# Tuning a nanobody against a blue copper domain protein

The target is a blue (type 1) copper domain-containing protein from Bacteroidota.

Target sequence: MLNVWVWGLFLPLIFRGYNPGTESKAPKIYTVEIREMKFVPAEIRVNKGDTIVWVNRDMVAHNVTEEKSKAWASPLLPVGKSWKMVASKNSAYFCSLHPVMKGRIAVQ

Starting nanobody (numbered sequentially, not by an antibody scheme): EVQLVESGGGLVQAGGSLRLFCAASGFTFSGYQIAWLRQAPGKRREWVALIAPGDMTAYADSVKDRFTISRDNAKNTVSLQMNSLKPEDTAIYFCARPLTPRTFLWGQGTQVTVSS

Co-folded model of the target and the binder:
Amino acid sequence: MLNVWVWGLFLPLIFRGYNPGTESKAPKIYTVEIREMKFVPAEIRVNKGDTIVWVNRDMVAHNVTEEKSKAWASPLLPVGKSWKMVASKNSAYFCSLHPVMKGRIAVQ
Amino acid sequence: EVQLVESGGGLVQAGGSLRLFCAASGFTFSGYQIAWLRQAPGKRREWVALIAPGDMTAYADSVKDRFTISRDNAKNTVSLQMNSLKPEDTAIYFCARPLTPRTFLWGQGTQVTVSS
């Protein structure tokens, strides 16, 4: 006599085909607000390939400029404007209109 | 003692052009960000164009490629050339200089009216 119930026990094996050991490399998106003459947060820790978005909340326009070599810079960002960049390496940056405003990207 | 005075507003037909001027007294424009903002009836004041030291400029999407902000350091003026005007450009236009990240020194404004 066939035991139909034995066949139902194979359902758990379907889940064993999933390999949960593969770490996700999907890029993440992080937001840095520019407000009150500051980058918030002032330091952000990201993985290489993640996207960083700066959003200006001040009525005063700002930019985001790489400090050491000026290797990258945003356009001028009036209130409500944003700019994004893919993180590649550790960087210090500042607003070239307000050099006291400093920020930092730490790439893991 | 520190003042901004806008001028050059008026009535113009759609497709036309106007040039607005902002004159400063009590300070020089060359070291400051200067913005044009506008307020249409029943709406909040919105930024339109901005010029920063080093002649860096930015424009609202709605006016990009139609409006040009410029600075004349010899005359201590900032101007806004407005081309291809549309009825939705109808507003009071204000010249502004930032005082703090959230406050501006304003002029009294100049009316621009674009008829269809």
């Amino acid at each position: 006599m066939l035991n139909v119930w034995v066949w139902g026990l194979f359902l758990p094996l379907i889940f064993r085909g999933y390999n949960p050991g593969t770490e996700s490399k999907a890029p993440k998106i992080y937001t840095v607000e520019i407000r009150e003459m500051k980058f918030v947060p002032a330091e952000i820790r990201v993985n290489k390939g993640d996207t960083i978005v700066w959003v200006n909340r001040d009525m005063v326009a700002h930019n985001v400029t790489e400090e050491k070599s000026k290797a990258w810079a945003s356009p001028l960002l009036p209130v409500g404007k944003s700019w994004k960049m893919v993180a590649s390496k550790n960087s210090a940056y500042f607003c070239s209109l307000h050099p006291v405003m400093k920020g930092r990207i730490a790439v893991q | 003692e520190v003042q901004l005075v806008e001028s050059g507003g008026g009535l113009v037909q759609a497709g036309g052009s106007l040039r607005l001027f902002c004159a400063a007294s009590g300070f020089t424009f060359s070291g400051y960000q200067i913005a044009w903002l506008r307020q249409a009836p029943g709406k909040r004041r919105e930024w339109v164009a901005l010029i920063a030291p080093g002649d860096m400029t930015a424009y609202a999407d709605s006016v990009k490629d139609r409006f040009t902000i410029s600075r004349d350091n010899a005359k201590n003026t900032v101007s806004l050339q407005m081309n291809s005007l549309k009825p939705e450009d109808t507003a009071i236009y204000f010249c502004a200089r930032p005082l703090t990240p959230r406050t501006f020194l304003w002029g009294q404004g100049t009316q621009v009216t674009v008829s269809s």

Nothing here was measured: every structure and outcome is a computational prediction.

## 1. T57D

T57D was predicted to be tolerated, with no real gain. The binder's Thr57, in CDR2, only grazed the target's Leu76, and Asp did the same, probably too peripheral for its charge to matter. The starting design remained the current lead.

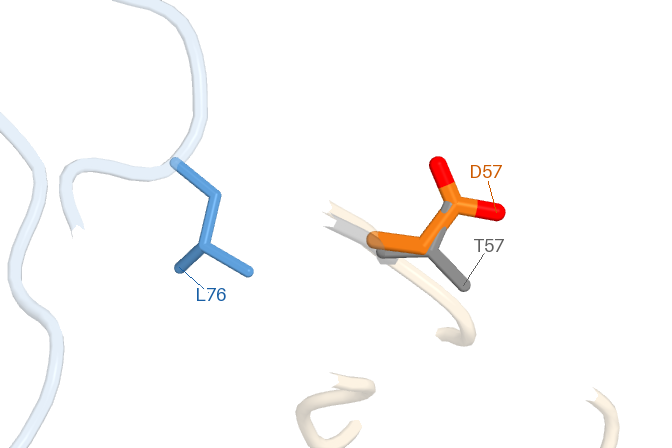
T57D near the target's Leu76, with the old side chain gray, the new one orange and target residues blue. These views use one predicted model apiece and draw its polar contacts as dashes; a bond that most other predictions lack is treated as absent in the text.

## 2. Q33E

With Q33E, the modelled interaction got weaker, and the mutation was dropped. Gln33, in CDR1, lay against the target's Ala61 and hydrogen-bonded to its backbone. Glu kept both contacts and reached the target's Val60, while the binder's Leu50 gained target Pro78 and its Ala52 lost target Leu76. A negative charge may be costly among these nonpolar side chains.

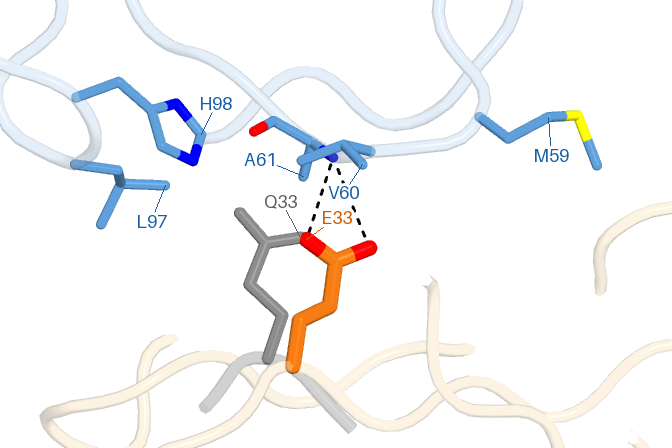
Q33E with target residues Val60, Ala61 and His98.

## 3. T57Y + P101I

T57Y + P101I left the modelled interface about as good as before and was not kept. Tyr57 merely brushed the target's Leu76. In CDR3, Pro101 had rested on target Glu36 and Asp58 and shared a backbone hydrogen bond with Met59. Ile traded these for target Met37, a plausible partner for a hydrophobic side chain.

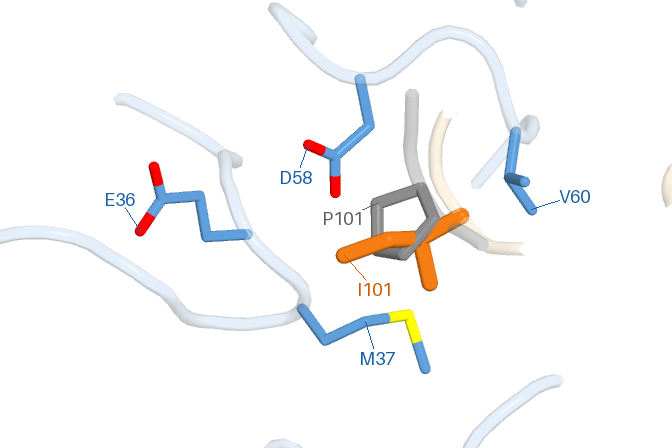
P101I with target residues Glu36, Met37 and Asp58.

## 4. L50V + R102Y

By the model, L50V + R102Y was about as likely to bind as the current lead, which stayed. In CDR2, the shorter Val50 exchanged the target's Ala61 and Leu76 for Pro78, keeping a nonpolar contact. In CDR3, Tyr102 leaned on target Glu36, where Arg had formed a salt bridge. That charge pair appeared dispensable, at least in this combination.

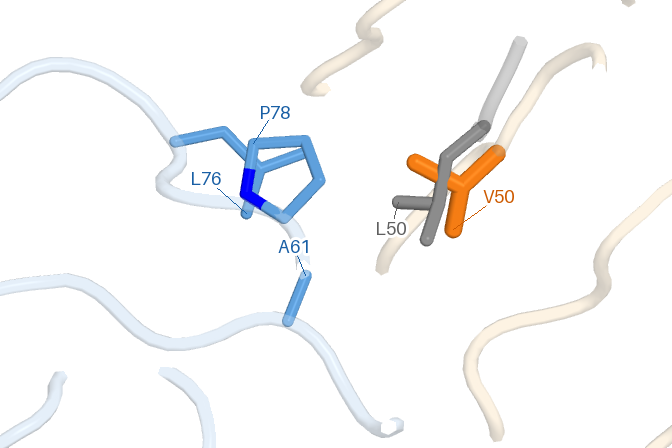
L50V with target residues Ala61, Leu76 and Pro78.

## 5. Q33M

Q33M was predicted to be severely damaging and was discarded. The model could no longer place the binder reliably. Met resembles Gln in length but lacks its amide, so losing the hydrogen bond to the target's Ala61 backbone may have contributed.

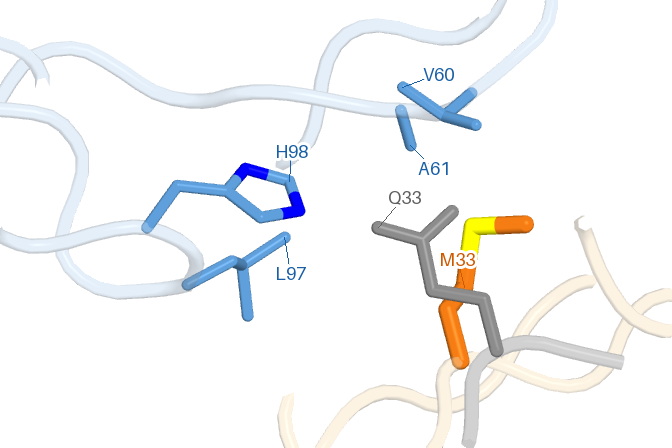
Q33M with target residues Val60, Ala61 and Leu97.

## 6. A52E

The modelled interface deteriorated sharply with A52E, which was rejected. Ala52, in CDR2, had nestled against the target's Leu76 and Leu97, whereas the mutant had no dependable binding position. A small methyl group probably suits these leucines better than a long, charged side chain.

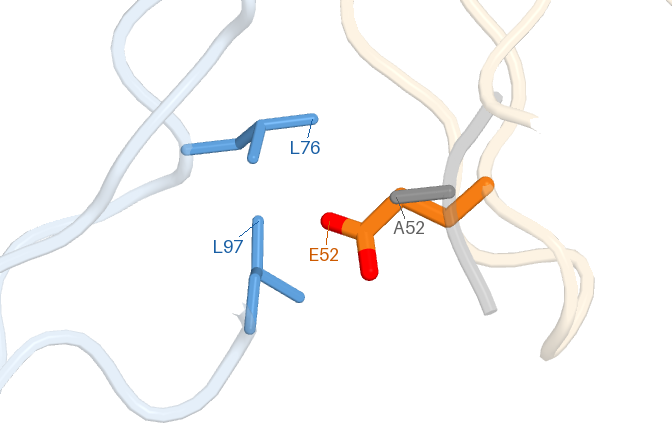
A52E with target residues Leu76 and Leu97.

## 7. A58V

A58V was predicted to be roughly neutral, leaving the current lead in place. Like Ala, Val at this CDR2 position touched the target's Leu76 and Pro78, suggesting room for slightly more bulk. The binder's Pro98 gained target Met59, while its framework Asp61 lost a salt bridge to target Lys81.

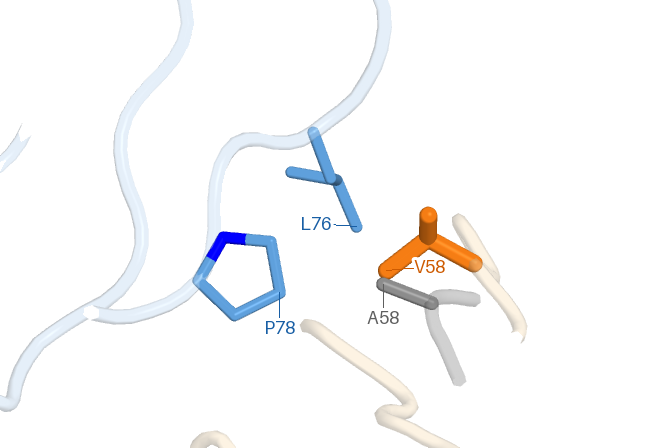
A58V with target residues Leu76 and Pro78.

## 8. L50D + R102F

L50D + R102F was expected to reduce affinity and was set aside. Its docking was uncertain. Asp50 put a charge where Leu had met the target's nonpolar Ala61 and Leu76, and Phe102 could not form a salt bridge with target Glu36. Tyr102 had been tolerated, making Asp50 the likelier culprit, though neither mutation was tested alone.

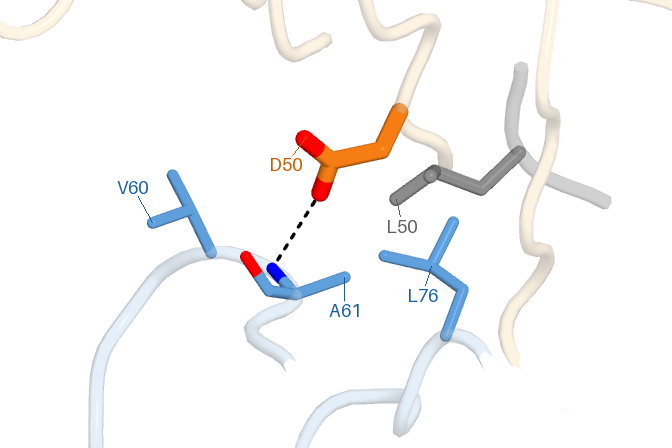
L50D with target residues Val60, Ala61 and Leu76.

## 9. P101A

P101A made little difference to the modelled interaction and was not adopted. Ala lost the target's Glu36 but kept Asp58 and the backbone hydrogen bond with Met59. The proline ring itself seemed optional.

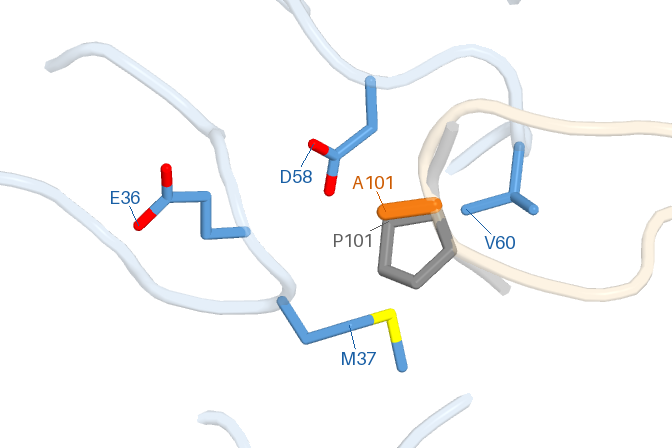
P101A with target residues Glu36, Met37 and Asp58.

## 10. Q33R + R102T

The model made Q33R + R102T far less likely to bind, so the current lead stood. No credible complex emerged. Arg33 brought bulk and charge to Gln's place beside the target's Ala61, and Thr102 removed the salt-bridge partner of target Glu36. Either could have contributed.

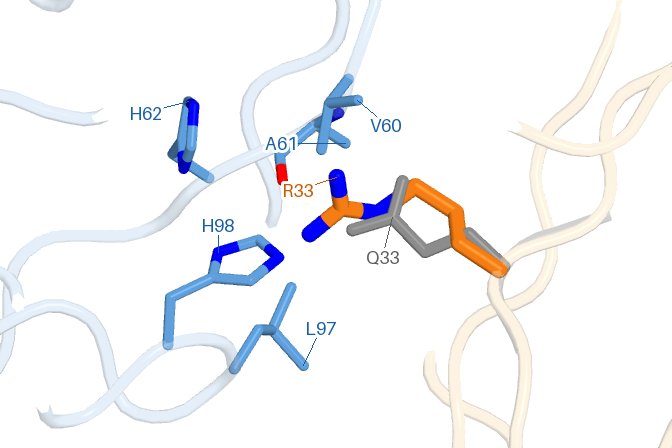
Q33R, laid onto the earlier pose, with target residues Val60, Ala61 and His98.

## 11. F104Y

With F104Y, the modelled interface improved greatly, and this mutant became the current lead. Phe104, in CDR3, had lain against the target's Met59. Tyr preserved that contact and added a hydrogen bond to the Met59 backbone. In this setting, the hydroxyl plausibly supplied a polar anchor without sacrificing hydrophobic contact.

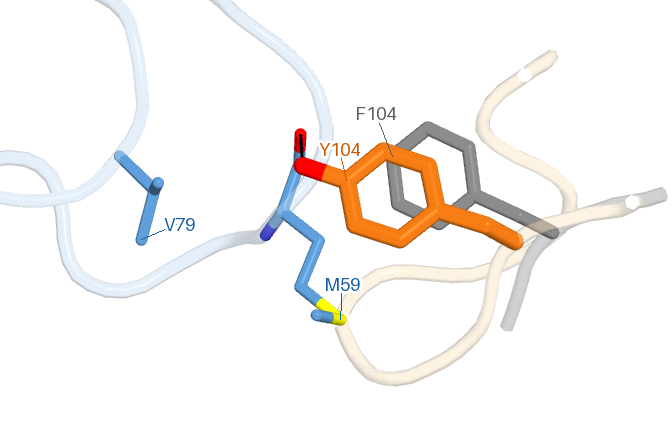
F104Y with target residues Met59 and Val79.

## 12. L50S + T100Y

L50S + T100Y was predicted to be highly damaging and went no further. The binder's placement became unreliable. Ser50 removed much of the hydrophobic surface facing the target's Ala61 and Leu76, while Tyr100 added a large ring where CDR3 had only skimmed target Met59 and Val60. Their effects could not be separated.

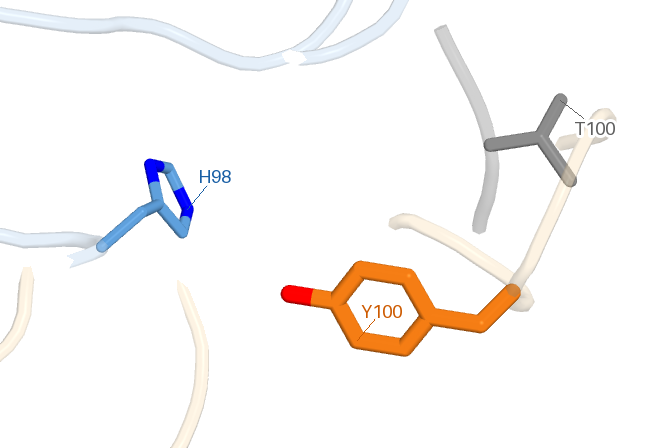
T100Y, laid onto the earlier pose, with the target's His98.

## 13. A52S + R102G

The modelled interaction got much weaker with A52S + R102G, and both mutations were dropped. No arrangement was convincing. Ser52 introduced a hydroxyl beside the target's Leu76 and Leu97. Gly102 gave up the salt bridge to target Glu36 and may have loosened CDR3. Either or both could be responsible.

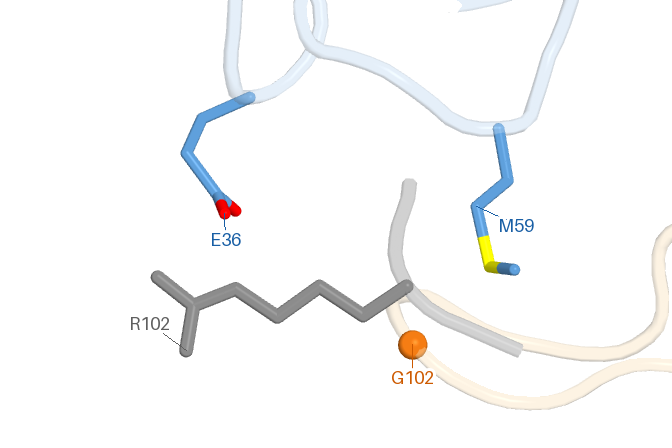
R102G, laid onto the earlier pose, with target residues Glu36 and Met59.

## 14. A58L + P98V

A58L + P98V was expected to reduce affinity heavily, and the current lead held. The model settled on no trustworthy complex. Leu58 may have overfilled the space by the target's Leu76 and Pro78, where Val had fitted. Alternatively, replacing Pro98, which touched target Val60, may have reshaped CDR3.

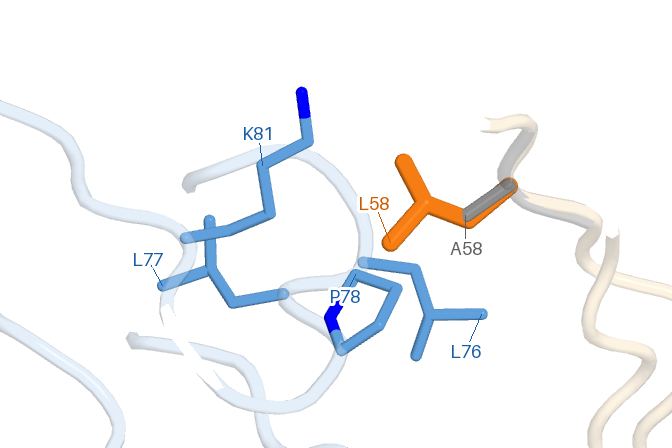
A58L, laid onto the earlier pose, with target residues Leu76, Pro78 and Lys81.

## 15. L50Y

L50Y was predicted to be advantageous and joined Tyr104 in the current lead. Leu50 had touched the target's Ala61 and Leu76. Tyr kept Ala61, exchanged Leu76 for Pro78 and hydrogen-bonded to the Met59 backbone. The binder's framework Trp47 also gained a hydrogen bond to target Val79's backbone. Tyr likely combined the nonpolar surface that Asp and Ser lacked with a far-reaching hydroxyl.

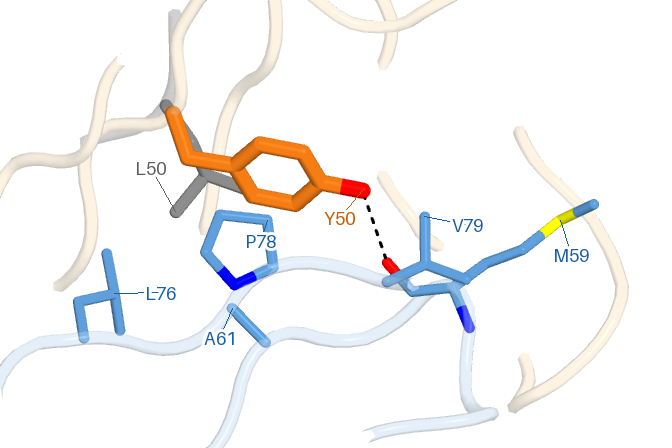
L50Y with target residues Met59, Ala61, Leu76 and Pro78.

## 16. Q33L + P101K

With Q33L + P101K, the modelled interface deteriorated badly, and the pair was rejected. The binding geometry was uncertain. Leu33 lacked a polar group for the target's Ala61 backbone, and Lys101 replaced the proline beside target Glu36 and Asp58. Earlier mutants pointed toward position 33, but Lys101 could not be cleared.

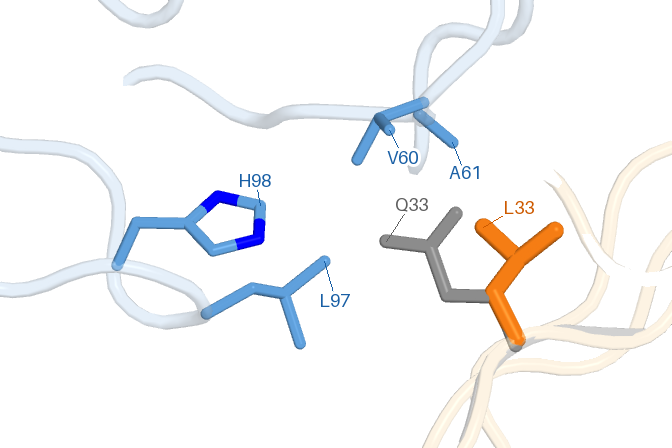
Q33L, laid onto the earlier pose, with target residues Val60, Ala61 and Leu97.

## 17. D55N

D55N was expected to leave affinity essentially unchanged and was not retained. Neither Asp nor Asn at this CDR2 position made lasting contact with the target, which probably explains why removing the charge mattered so little.

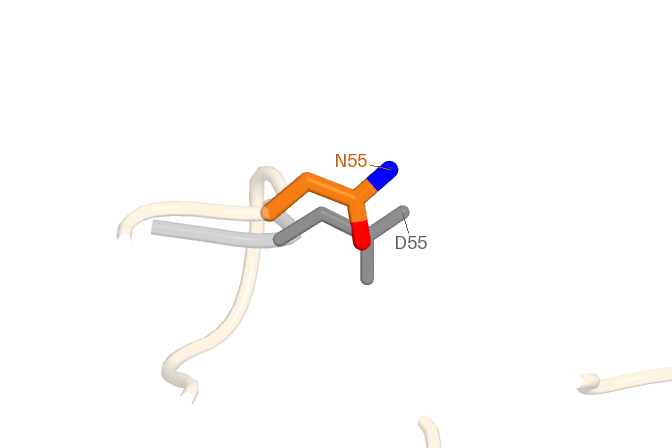
D55N, with no target residue close enough to draw.

## 18. T103K

T103K was much less likely to bind, by the model, so the current lead stayed. Thr103, in CDR3, had only brushed the target's Met59, yet the mutant could not be docked with confidence. So faint a contact does not explain the loss.

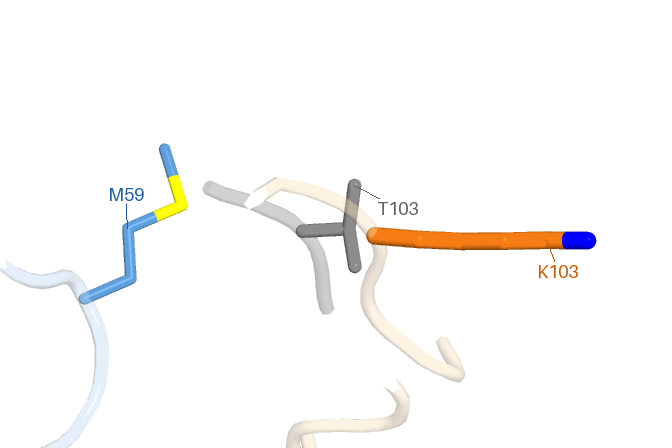
T103K, laid onto the earlier pose, with the target's Met59.

## 19. T103K + Y104I

T103K + Y104I was expected to enhance affinity and became the current lead. Lys103 made no stable target contact. Tyr104 no longer showed its hydrogen bond in the preceding lead, and Ile preserved its remaining contact with target Met59. The binder's Gln33 gained target Val60 and its Trp47 gained Val79, while its Pro101 gained Met37 but lost the backbone hydrogen bond to Met59.

Since T103K alone had been damaging in the model, Y104I rescued it, perhaps by letting CDR3 settle differently. Y104I was not tried alone, so whether Lys103 helped remained unknown.

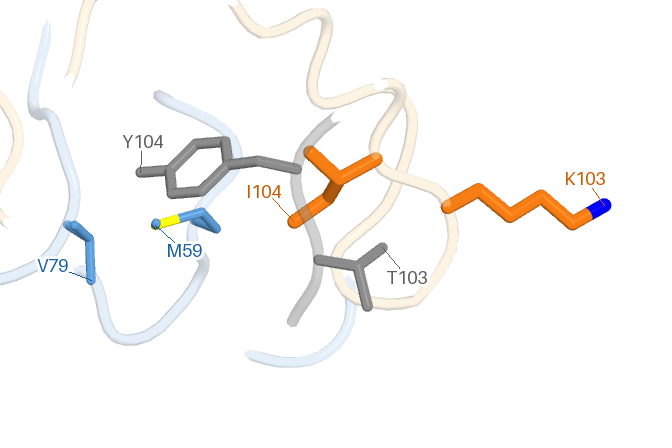
T103K + Y104I with target residues Met59 and Val79.

## What this target wants from a binder

The best design overall carried L50Y + T103K + F104I relative to the start. Its interface was modelled confidently, and it was predicted to be far more likely to bind.

Final sequence: EVQLVESGGGLVQAGGSLRLFCAASGFTFSGYQIAWLRQAPGKRREWVAYIAPGDMTAYADSVKDRFTISRDNAKNTVSLQMNSLKPEDTAIYFCARPLTPRKILWGQGTQVTVSS

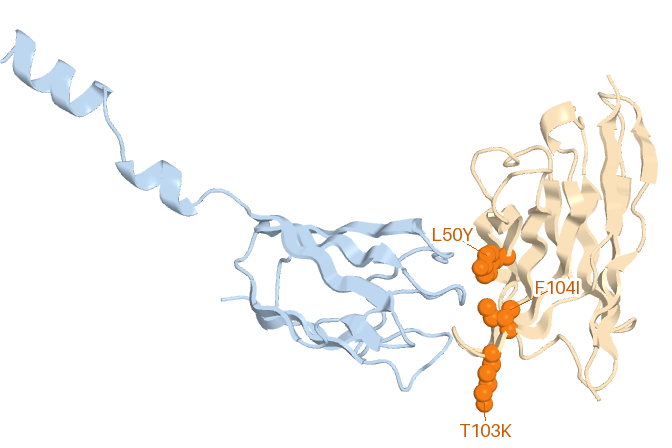
The final complex, with the target pale blue, the binder pale orange and side chains that differ from the start as orange spheres.

The predictions favored nonpolar coverage of the target's loops, anchored by hydrogen bonds to their backbone. On the binder, that meant Gln33 against target Val60 and Ala61, and Tyr50 spanning target Ala61 and Pro78 while bonding to Met59. Position 104 suited a largely hydrophobic side chain against target Met59: Tyr beside Thr103, or Ile beside Lys103.

Small nonpolar residues suited the binder's CDR2, with Ala52 facing target Leu76 and Leu97, and Ala or Val at 58 facing Leu76 and Pro78. Other binder contacts were never varied: Trp47 on target Pro78, Val79 and Lys81, Met56 on both leucines, and Trp106 on Met59. The binder's Pro98 on target Val60 and its Arg102 salt bridge to target Glu36 also persisted, though Tyr102 was tolerated in one pairing. Binder positions 55, 57 and 101 offered some freedom.

The predictions argued against replacing the binder's Gln33, putting Glu at 52, or introducing Lys103 beside Tyr104. From paired mutations only, they also cautioned against Asp or Ser at 50, Ser at 52 and Leu at 58.